The target is a putative serine 3-dehydrogenase from Bacilli: MSMKGKVVVIMGASSGIGAATANLLASQGAKLSLAARRLDRLTAIQAQNPTATIKVFTADVTKAADVQAVITGTLAEYGRIDVLFNNAGIMPVNNLNQGAQQEWQQMLDINVNGVLNGINAVLPIMRKQTI

The starting design is a 94-residue minibinder: PSEFFKEALKLIDKENPSKKDVLKAYLIVTQSREIKKEDRDEILRKLEKLGKKRPKIADLLKSFEFMISDGNGSYVILNGKVISVREFKKIISQ

Predicted structure:
Amino acid sequence: MSMKGKVVVIMGASSGIGAATANLLASQGAKLSLAARRLDRLTAIQAQNPTATIKVFTADVTKAADVQAVITGTLAEYGRIDVLFNNAGIMPVNNLNQGAQQEWQQMLDINVNGVLNGINAVLPIMRKQTI
Amino acid sequence: PSEFFKEALKLIDKENPSKKDVLKAYLIVTQSREIKKEDRDEILRKLEKLGKKRPKIADLLKSFEFMISDGNGSYVILNGKVISVREFKKIISQ
Repeated sequence: MSMKGKVVVIMGASSGIGAATANLLASQGAKLSLAARRLDRLTAIQAQNPTATIKVFTADVTKAADVQAVITGTLAEYGRIDVLFNNAGIMPVNNLNQGAQQEWQQMLDINVNGVLNGINAVLPIMRKQTI
Repeated sequence: PSEFFKEALKLIDKENPSKKDVLKAYLIVTQSREIKKEDRDEILRKLEKLGKKRPKIADLLKSFEFMISDGNGSYVILNGKVISVREFKKIISQ
């Protein structure tokens, strides 16, 4: 499958696998929206790919509004979304057995929100695009 | 039975568990050291049954399964389908 011209959103794009995927897709001619909590790694990826079509967003995947802003901005710029790569990361919950129950509930909520926000934002858009 | 089993059961033993309920129950039983195998297996069977009735729940569980099994905490949605990072890498490497 050729990725040229495909619109790819990468959440958590500043991490190792997310960043490596961004560089590869840029070299293949994909149109990218890169999102992470820290902007400096994203601008470094832009600098490494000066002829690529790359937009960057500061976003926390655990915040639904941040994810929606990335998706809305991607649609405004590129008109569609073909791929979501969600590199949210799952914090190990087994360490929570050592803490208070309230602390493990908070970590569960962070992990759950990191997964759900991407799915909730993207699936309705992709369903409208599928013919 | 452990408090983790009771919490997981409370989340999904109702008429229409939310997406959050489903994911919390899945995380509790797959990530807790203190839950017995029998109790974990019971919750997983209930979650699988929910997924058979509700395709969105099946997609959600598949996303979480990929994230845990890869150890990377990642999943991919390609044209409305949830796939693994490994499958996506195969697609873009050719």

The site combines an exposed strand, Val83 to Asn87, with a helical face bearing Trp104, Leu108, Val115 and Ile119. The binder pairs its own strand with the former and lays helices against the latter. All structures and binding effects described here are predicted rather than measured. Mutations are in the binder, and their contact partners belong to the target. Each mutant is built on, and compared with, the best design so far, called the reference.

The first mutant changes isoleucine 77 to alanine and leucine 78 to glutamate. The isoleucine sits among Leu84, Ile119, Leu123 and Met126, and the leucine meets Met1. Predicted affinity is far lower. No reliable binding arrangement emerges, plausibly because both mutations strip nonpolar surface from the strand.

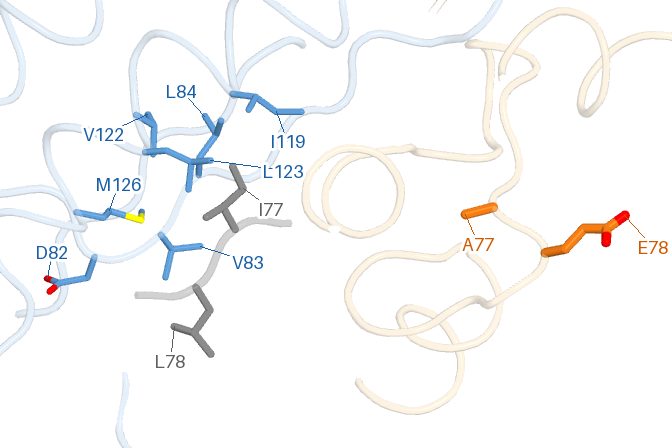
Isoleucine 77 to alanine and leucine 78 to glutamate, overlaid on the reference pose, with old side chains gray, new ones orange and target residues, including Leu84 and Ile119, blue. Throughout, dashed lines are the polar contacts of just the one model drawn; a bond that most other predictions lack is treated as absent in the text.

Next, leucine 23 to asparagine, glycine 73 to alanine and isoleucine 77 to leucine alter residues touching Val112 and Leu116, the Gly89 backbone, and the Leu84 pocket, respectively. This mutant greatly underperforms in silico. The binder shifts, its Asn23 has no stable partner and the Gly89 hydrogen bond disappears, although its Leu77 still occupies the pocket. The damage may be cumulative.

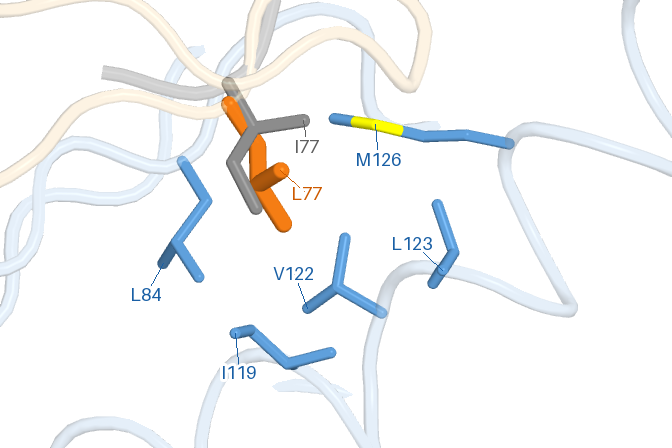
Isoleucine 77 to leucine among target Leu84, Ile119 and Met126.

Isoleucine 28 to leucine, against Trp104 and Leu108, is combined with tyrosine 75 to methionine and valine 76 to tyrosine. The original tyrosine packs against and hydrogen-bonds to Asn86, Val115 and Ile119, while the valine rests on Phe85. The combination is expected to hurt. Positions 28 and 76 keep their partners, but methionine cannot supply the hydroxyl's hydrogen bonds, a likely cost.

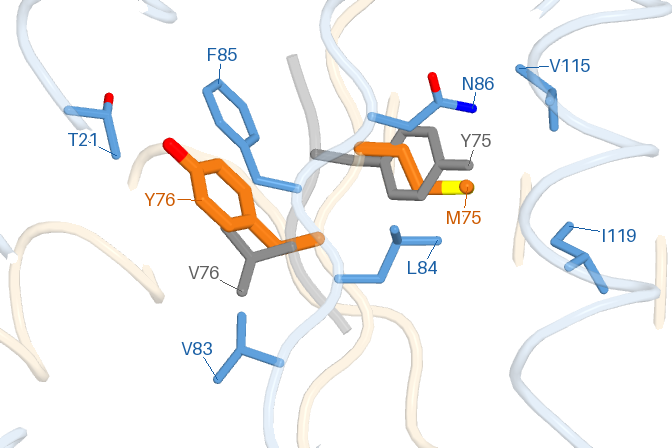
Tyrosine 75 to methionine and valine 76 to tyrosine, near target Phe85, Asn86 and Val115.

Serine 32 to leucine, methionine 67 to asparagine and leucine 78 to lysine follow. The serine grazes Asn97, the methionine covers Ile90 and Val115, and the leucine meets Met1. Predicted affinity is lower. Binder Leu32 reaches Leu96 and binder Lys78 reaches Val83, but the asparagine holds nothing steadily, suggesting that lost hydrophobic cover outweighs these gains.

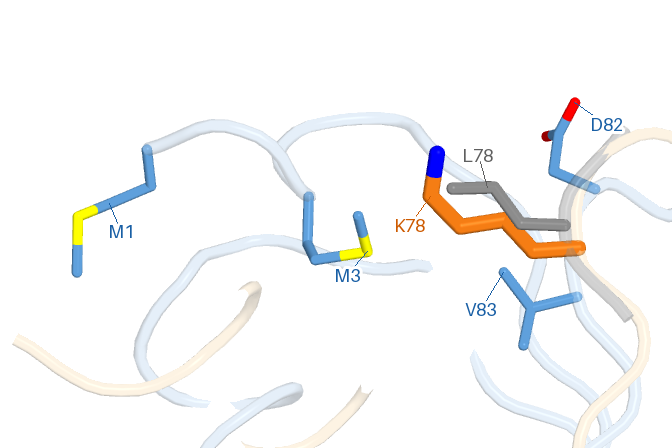
Leucine 78 to lysine beside target Met1 and Val83.

Serine 74 to threonine alters a hydrogen-bond partner of Asn87, while isoleucine 77 to histidine revisits the Leu84 pocket. The pair underperforms in silico. Threonine keeps the bond, but histidine loses Ile119 and Leu123, and its polar ring probably suits this greasy pocket poorly.

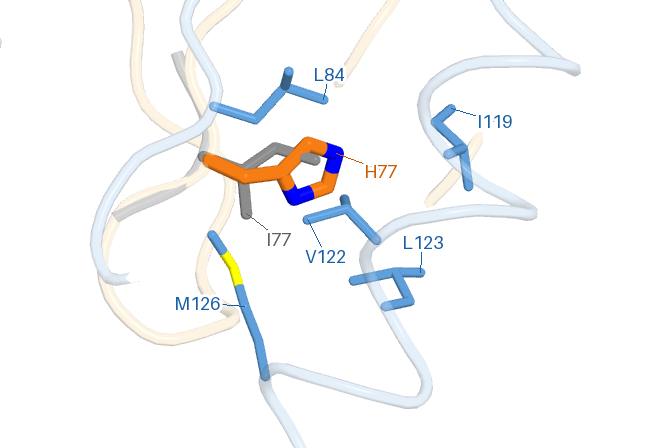
Isoleucine 77 to histidine among target Leu84, Ile119 and Leu123.

Another mutant carries leucine 23 to proline, serine 63 to proline and valine 76 to leucine. The original residues contact Val112 and Leu116, Ile119 (faintly), and Phe85, respectively. Predicted affinity falls steeply. The complex cannot be modelled with confidence, perhaps because both prolines interrupt backbone hydrogen bonding in helices.

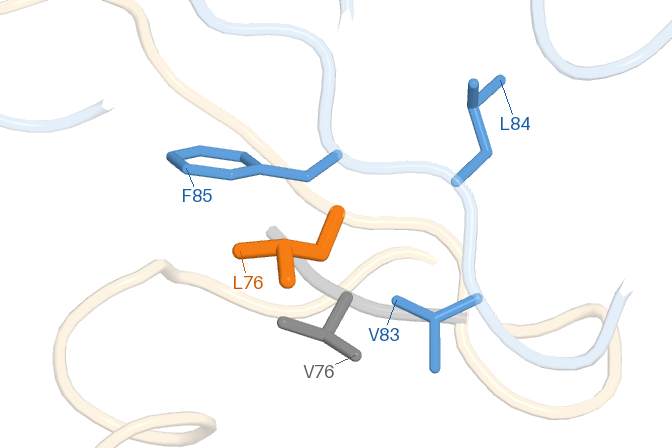
Valine 76 to leucine beside target Val83 and Phe85.

Serine 63 to alanine and serine 74 to alanine remove hydroxyls from one residue that brushes Ile119 and another that hydrogen-bonds to Asn87. This mutant outperforms the reference in silico and replaces it. Binder Ala74 lies against Phe85 and Asn87, while its Ala63 remains peripheral. Nonpolar packing at 74 and alanine's helical preference at 63 could both contribute.

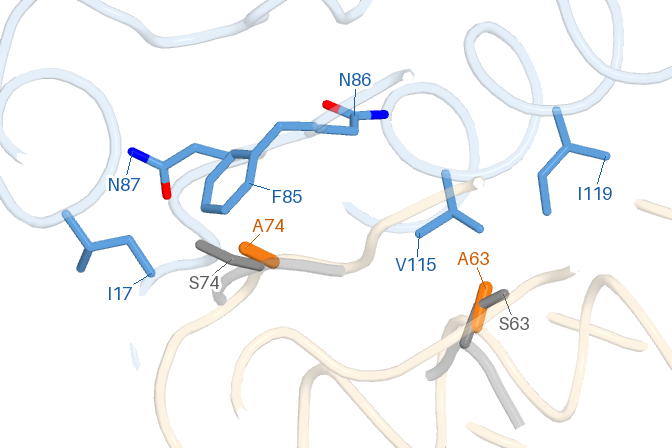
Serine 74 to alanine and serine 63 to alanine, with target Phe85, Asn87 and Ile119.

With both alanines carried forward, glutamate 65 to tyrosine changes a residue without a stable partner, and glycine 73 to aspartate changes one bonded to the Ala88 and Gly89 backbones. Predicted affinity is about the same. The tyrosine stays unengaged, and the aspartate keeps only the Gly89 bond, with added packing there that may compensate.

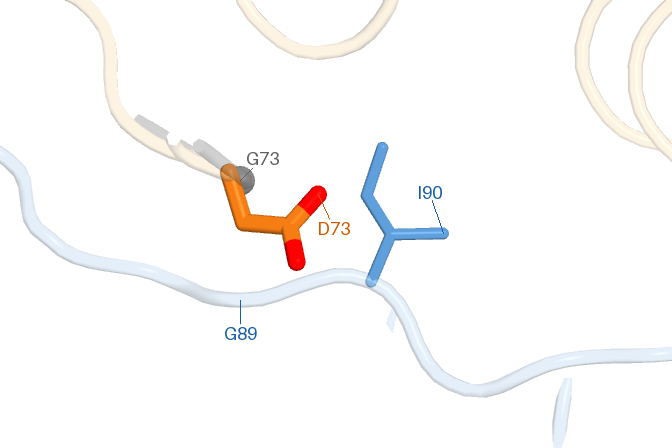
Glycine 73 to aspartate beside target Gly89 and Ile90.

Glutamate 34 to asparagine and asparagine 72 to tyrosine affect loop residues, the former free of steady contact and the latter on Ile17. Little effect is expected. The new asparagine only skims Asn97, and the larger ring finds no partner beyond Ile17.

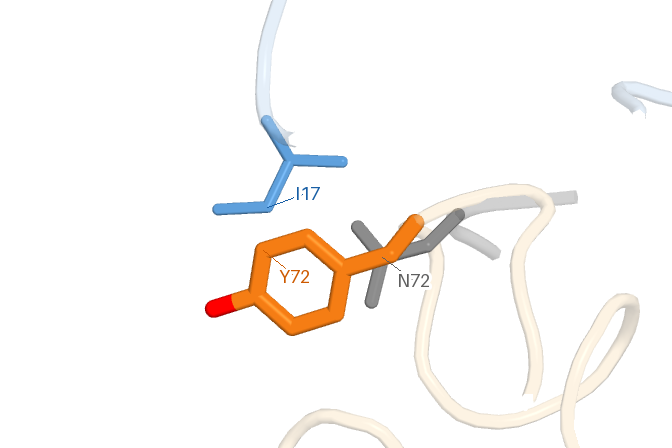
Asparagine 72 to tyrosine beside target Ile17.

Lysine 20 to asparagine, against Val112 and Leu116, is paired with tyrosine 75 to asparagine, between Asn86, Val115 and Ile119. Predicted affinity is much lower. Position 20 loses Leu116, and position 75 retains only its backbone bond to Asn86. Asparagine appears too short to bridge the target's strand and helix.

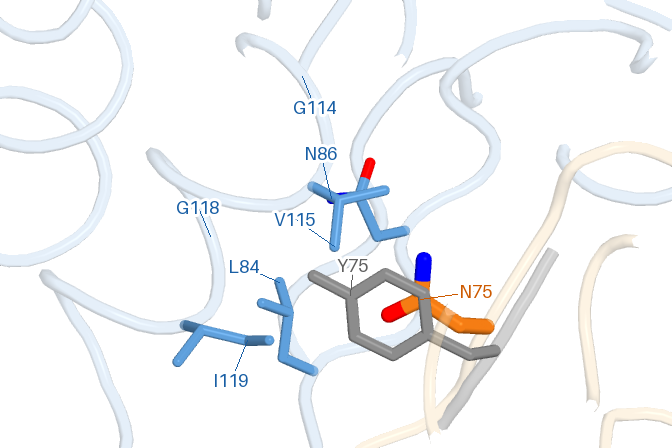
Tyrosine 75 to asparagine near target Asn86, Val115 and Ile119.

Lysine 20 to isoleucine, leucine 23 to alanine and glutamine 31 to arginine share one helix. The lysine touches Val112 and Leu116, the leucine Val112, and the glutamine Val93. Together the mutations are expected to hurt. Alanine still meets Val112, but the isoleucine and arginine make only glancing contacts, so looser packing may be responsible.

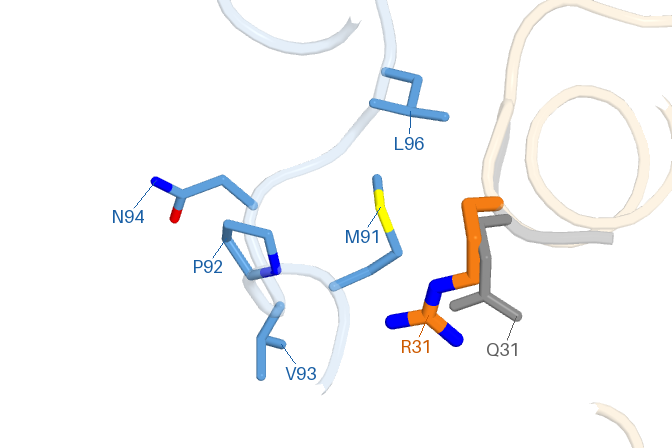
Glutamine 31 to arginine near target Val93 and Leu96.

Leucine 23 to glycine, leucine 60 to valine and phenylalanine 64 to leucine all shrink side chains. The first touches Val112, the second Leu116 and Ile119, and the third Asn111, Val112 and Val115. Predicted affinity is higher, and this mutant becomes the reference. Glycine scarcely reaches Val112, valine keeps Leu116 and leucine keeps Val115. Meanwhile, binder Lys19 gains a hydrogen bond to Asn120, and binder Lys20 a salt bridge to Asp109. Less bulk may let the helices settle better, although no single mutation can be credited.

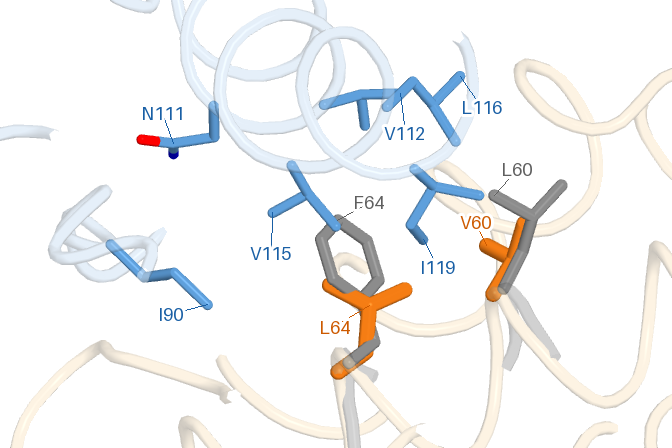
Phenylalanine 64 to leucine and leucine 60 to valine, facing target Val112, Val115 and Leu116.

On this background come lysine 19 to aspartate, glutamine 31 to leucine and serine 32 to alanine. The lysine contacts Leu116 and Asn120, the glutamine Ile90 and Val93, and the serine, lightly, Asn94. The mutant roughly matches the reference in silico. Packing on Leu116 and Val93 persists, and binder Lys56 takes up a hydrogen bond to Asn120, possibly offsetting the one lost.

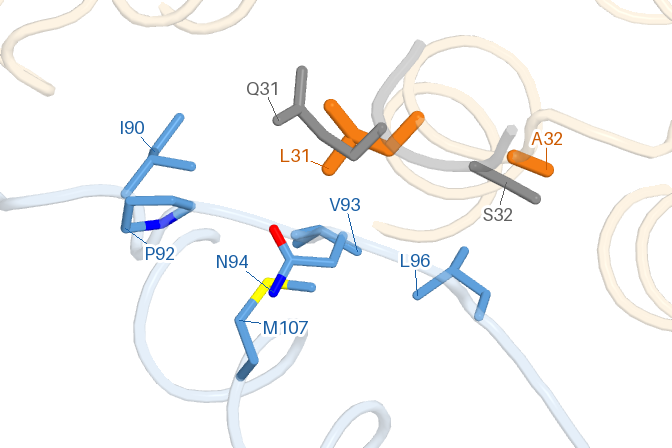
Glutamine 31 to leucine and serine 32 to alanine, near target Val93, Asn94 and Leu96.

Glutamate 3 to tryptophan enlarges an unengaged residue, while phenylalanine 4 to serine removes a ring lying on Trp104. Predicted affinity hardly moves. The new tryptophan covers Leu96, Asn97, Gln98 and Trp104, so one aromatic group may stand in for the other.

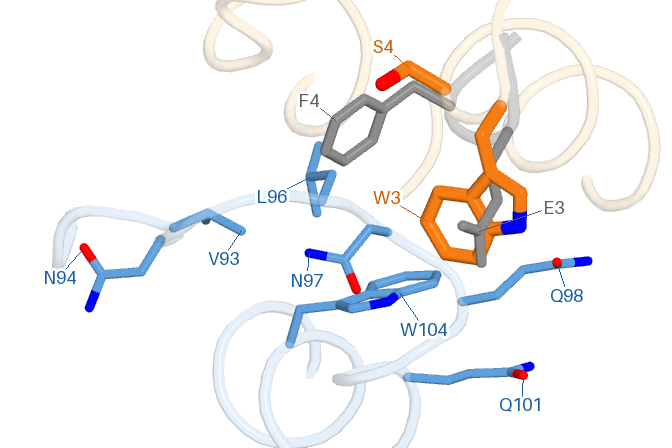
Glutamate 3 to tryptophan and phenylalanine 4 to serine, near target Leu96 and Trp104.

Isoleucine 28 to leucine, glutamine 31 to serine and glycine 73 to asparagine alter the partners of Trp104 and Leu108, Ile90 and Val93, and Ala88 and Gly89, respectively. The set is expected neither to help nor to hurt. Leucine preserves its contacts, serine keeps Val93 and adds a backbone bond to Asn94, and asparagine holds Gly89, apparently an even exchange.

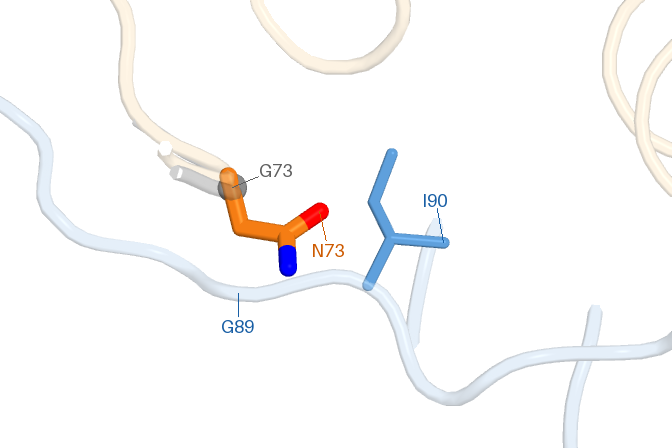
Glycine 73 to asparagine beside target Gly89 and Ile90.

Phenylalanine 4 to glycine and tyrosine 75 to asparagine remove one ring from Trp104 and another from between Asn86, Val115 and Ile119. This mutant underperforms in silico. Glycine makes no lasting contact, and asparagine again keeps only the backbone bond, suggesting that strand pairing alone cannot replace the tyrosine's contribution.

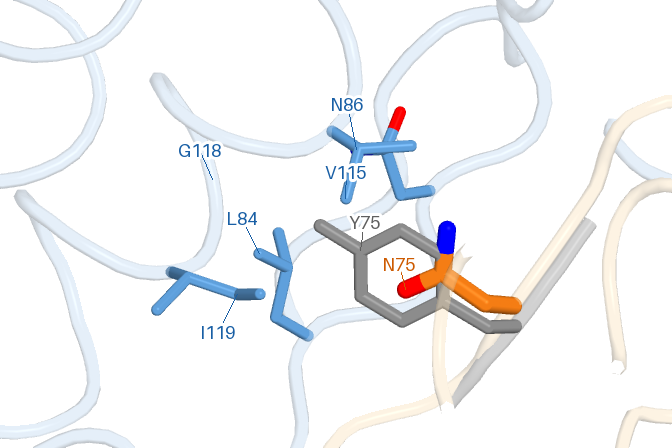
Tyrosine 75 to asparagine among target Leu84, Asn86, Val115 and Ile119.

The best design carries serine 63 to alanine, serine 74 to alanine, leucine 23 to glycine, leucine 60 to valine and phenylalanine 64 to leucine. Its interface is confidently modelled, and it far outperforms the start in silico: PSEFFKEALKLIDKENPSKKDVGKAYLIVTQSREIKKEDRDEILRKLEKLGKKRPKIADVLKALEFMISDGNGAYVILNGKVISVREFKKIISQ

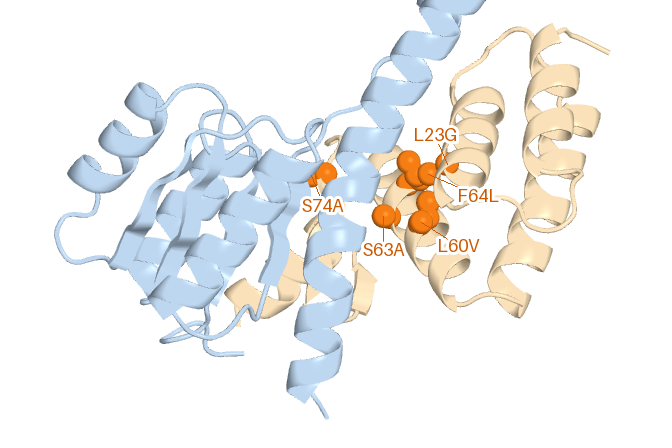
The final complex, with the target pale blue, the binder pale orange and side chains that differ from the start as orange spheres.

For this target, the predictions favor a binder strand paired with Leu84 and Asn86, carrying tyrosine at 75 for packing and hydrogen bonding, and isoleucine at 77 for the hydrophobic pocket. They also favor nonpolar residues at binder positions 67 and 78, alanines at 63 and 74, smaller residues at 23, 60 and 64 taken together, lysines facing target Asp109, and probably an aromatic ring near target Trp104. Binder positions 34, 65 and 72 appear permissive. Because mutations came in groups, the cautions remain inferences: avoid replacing the tyrosine at 75, placing small or polar residues at 77, or putting proline into the interface helices.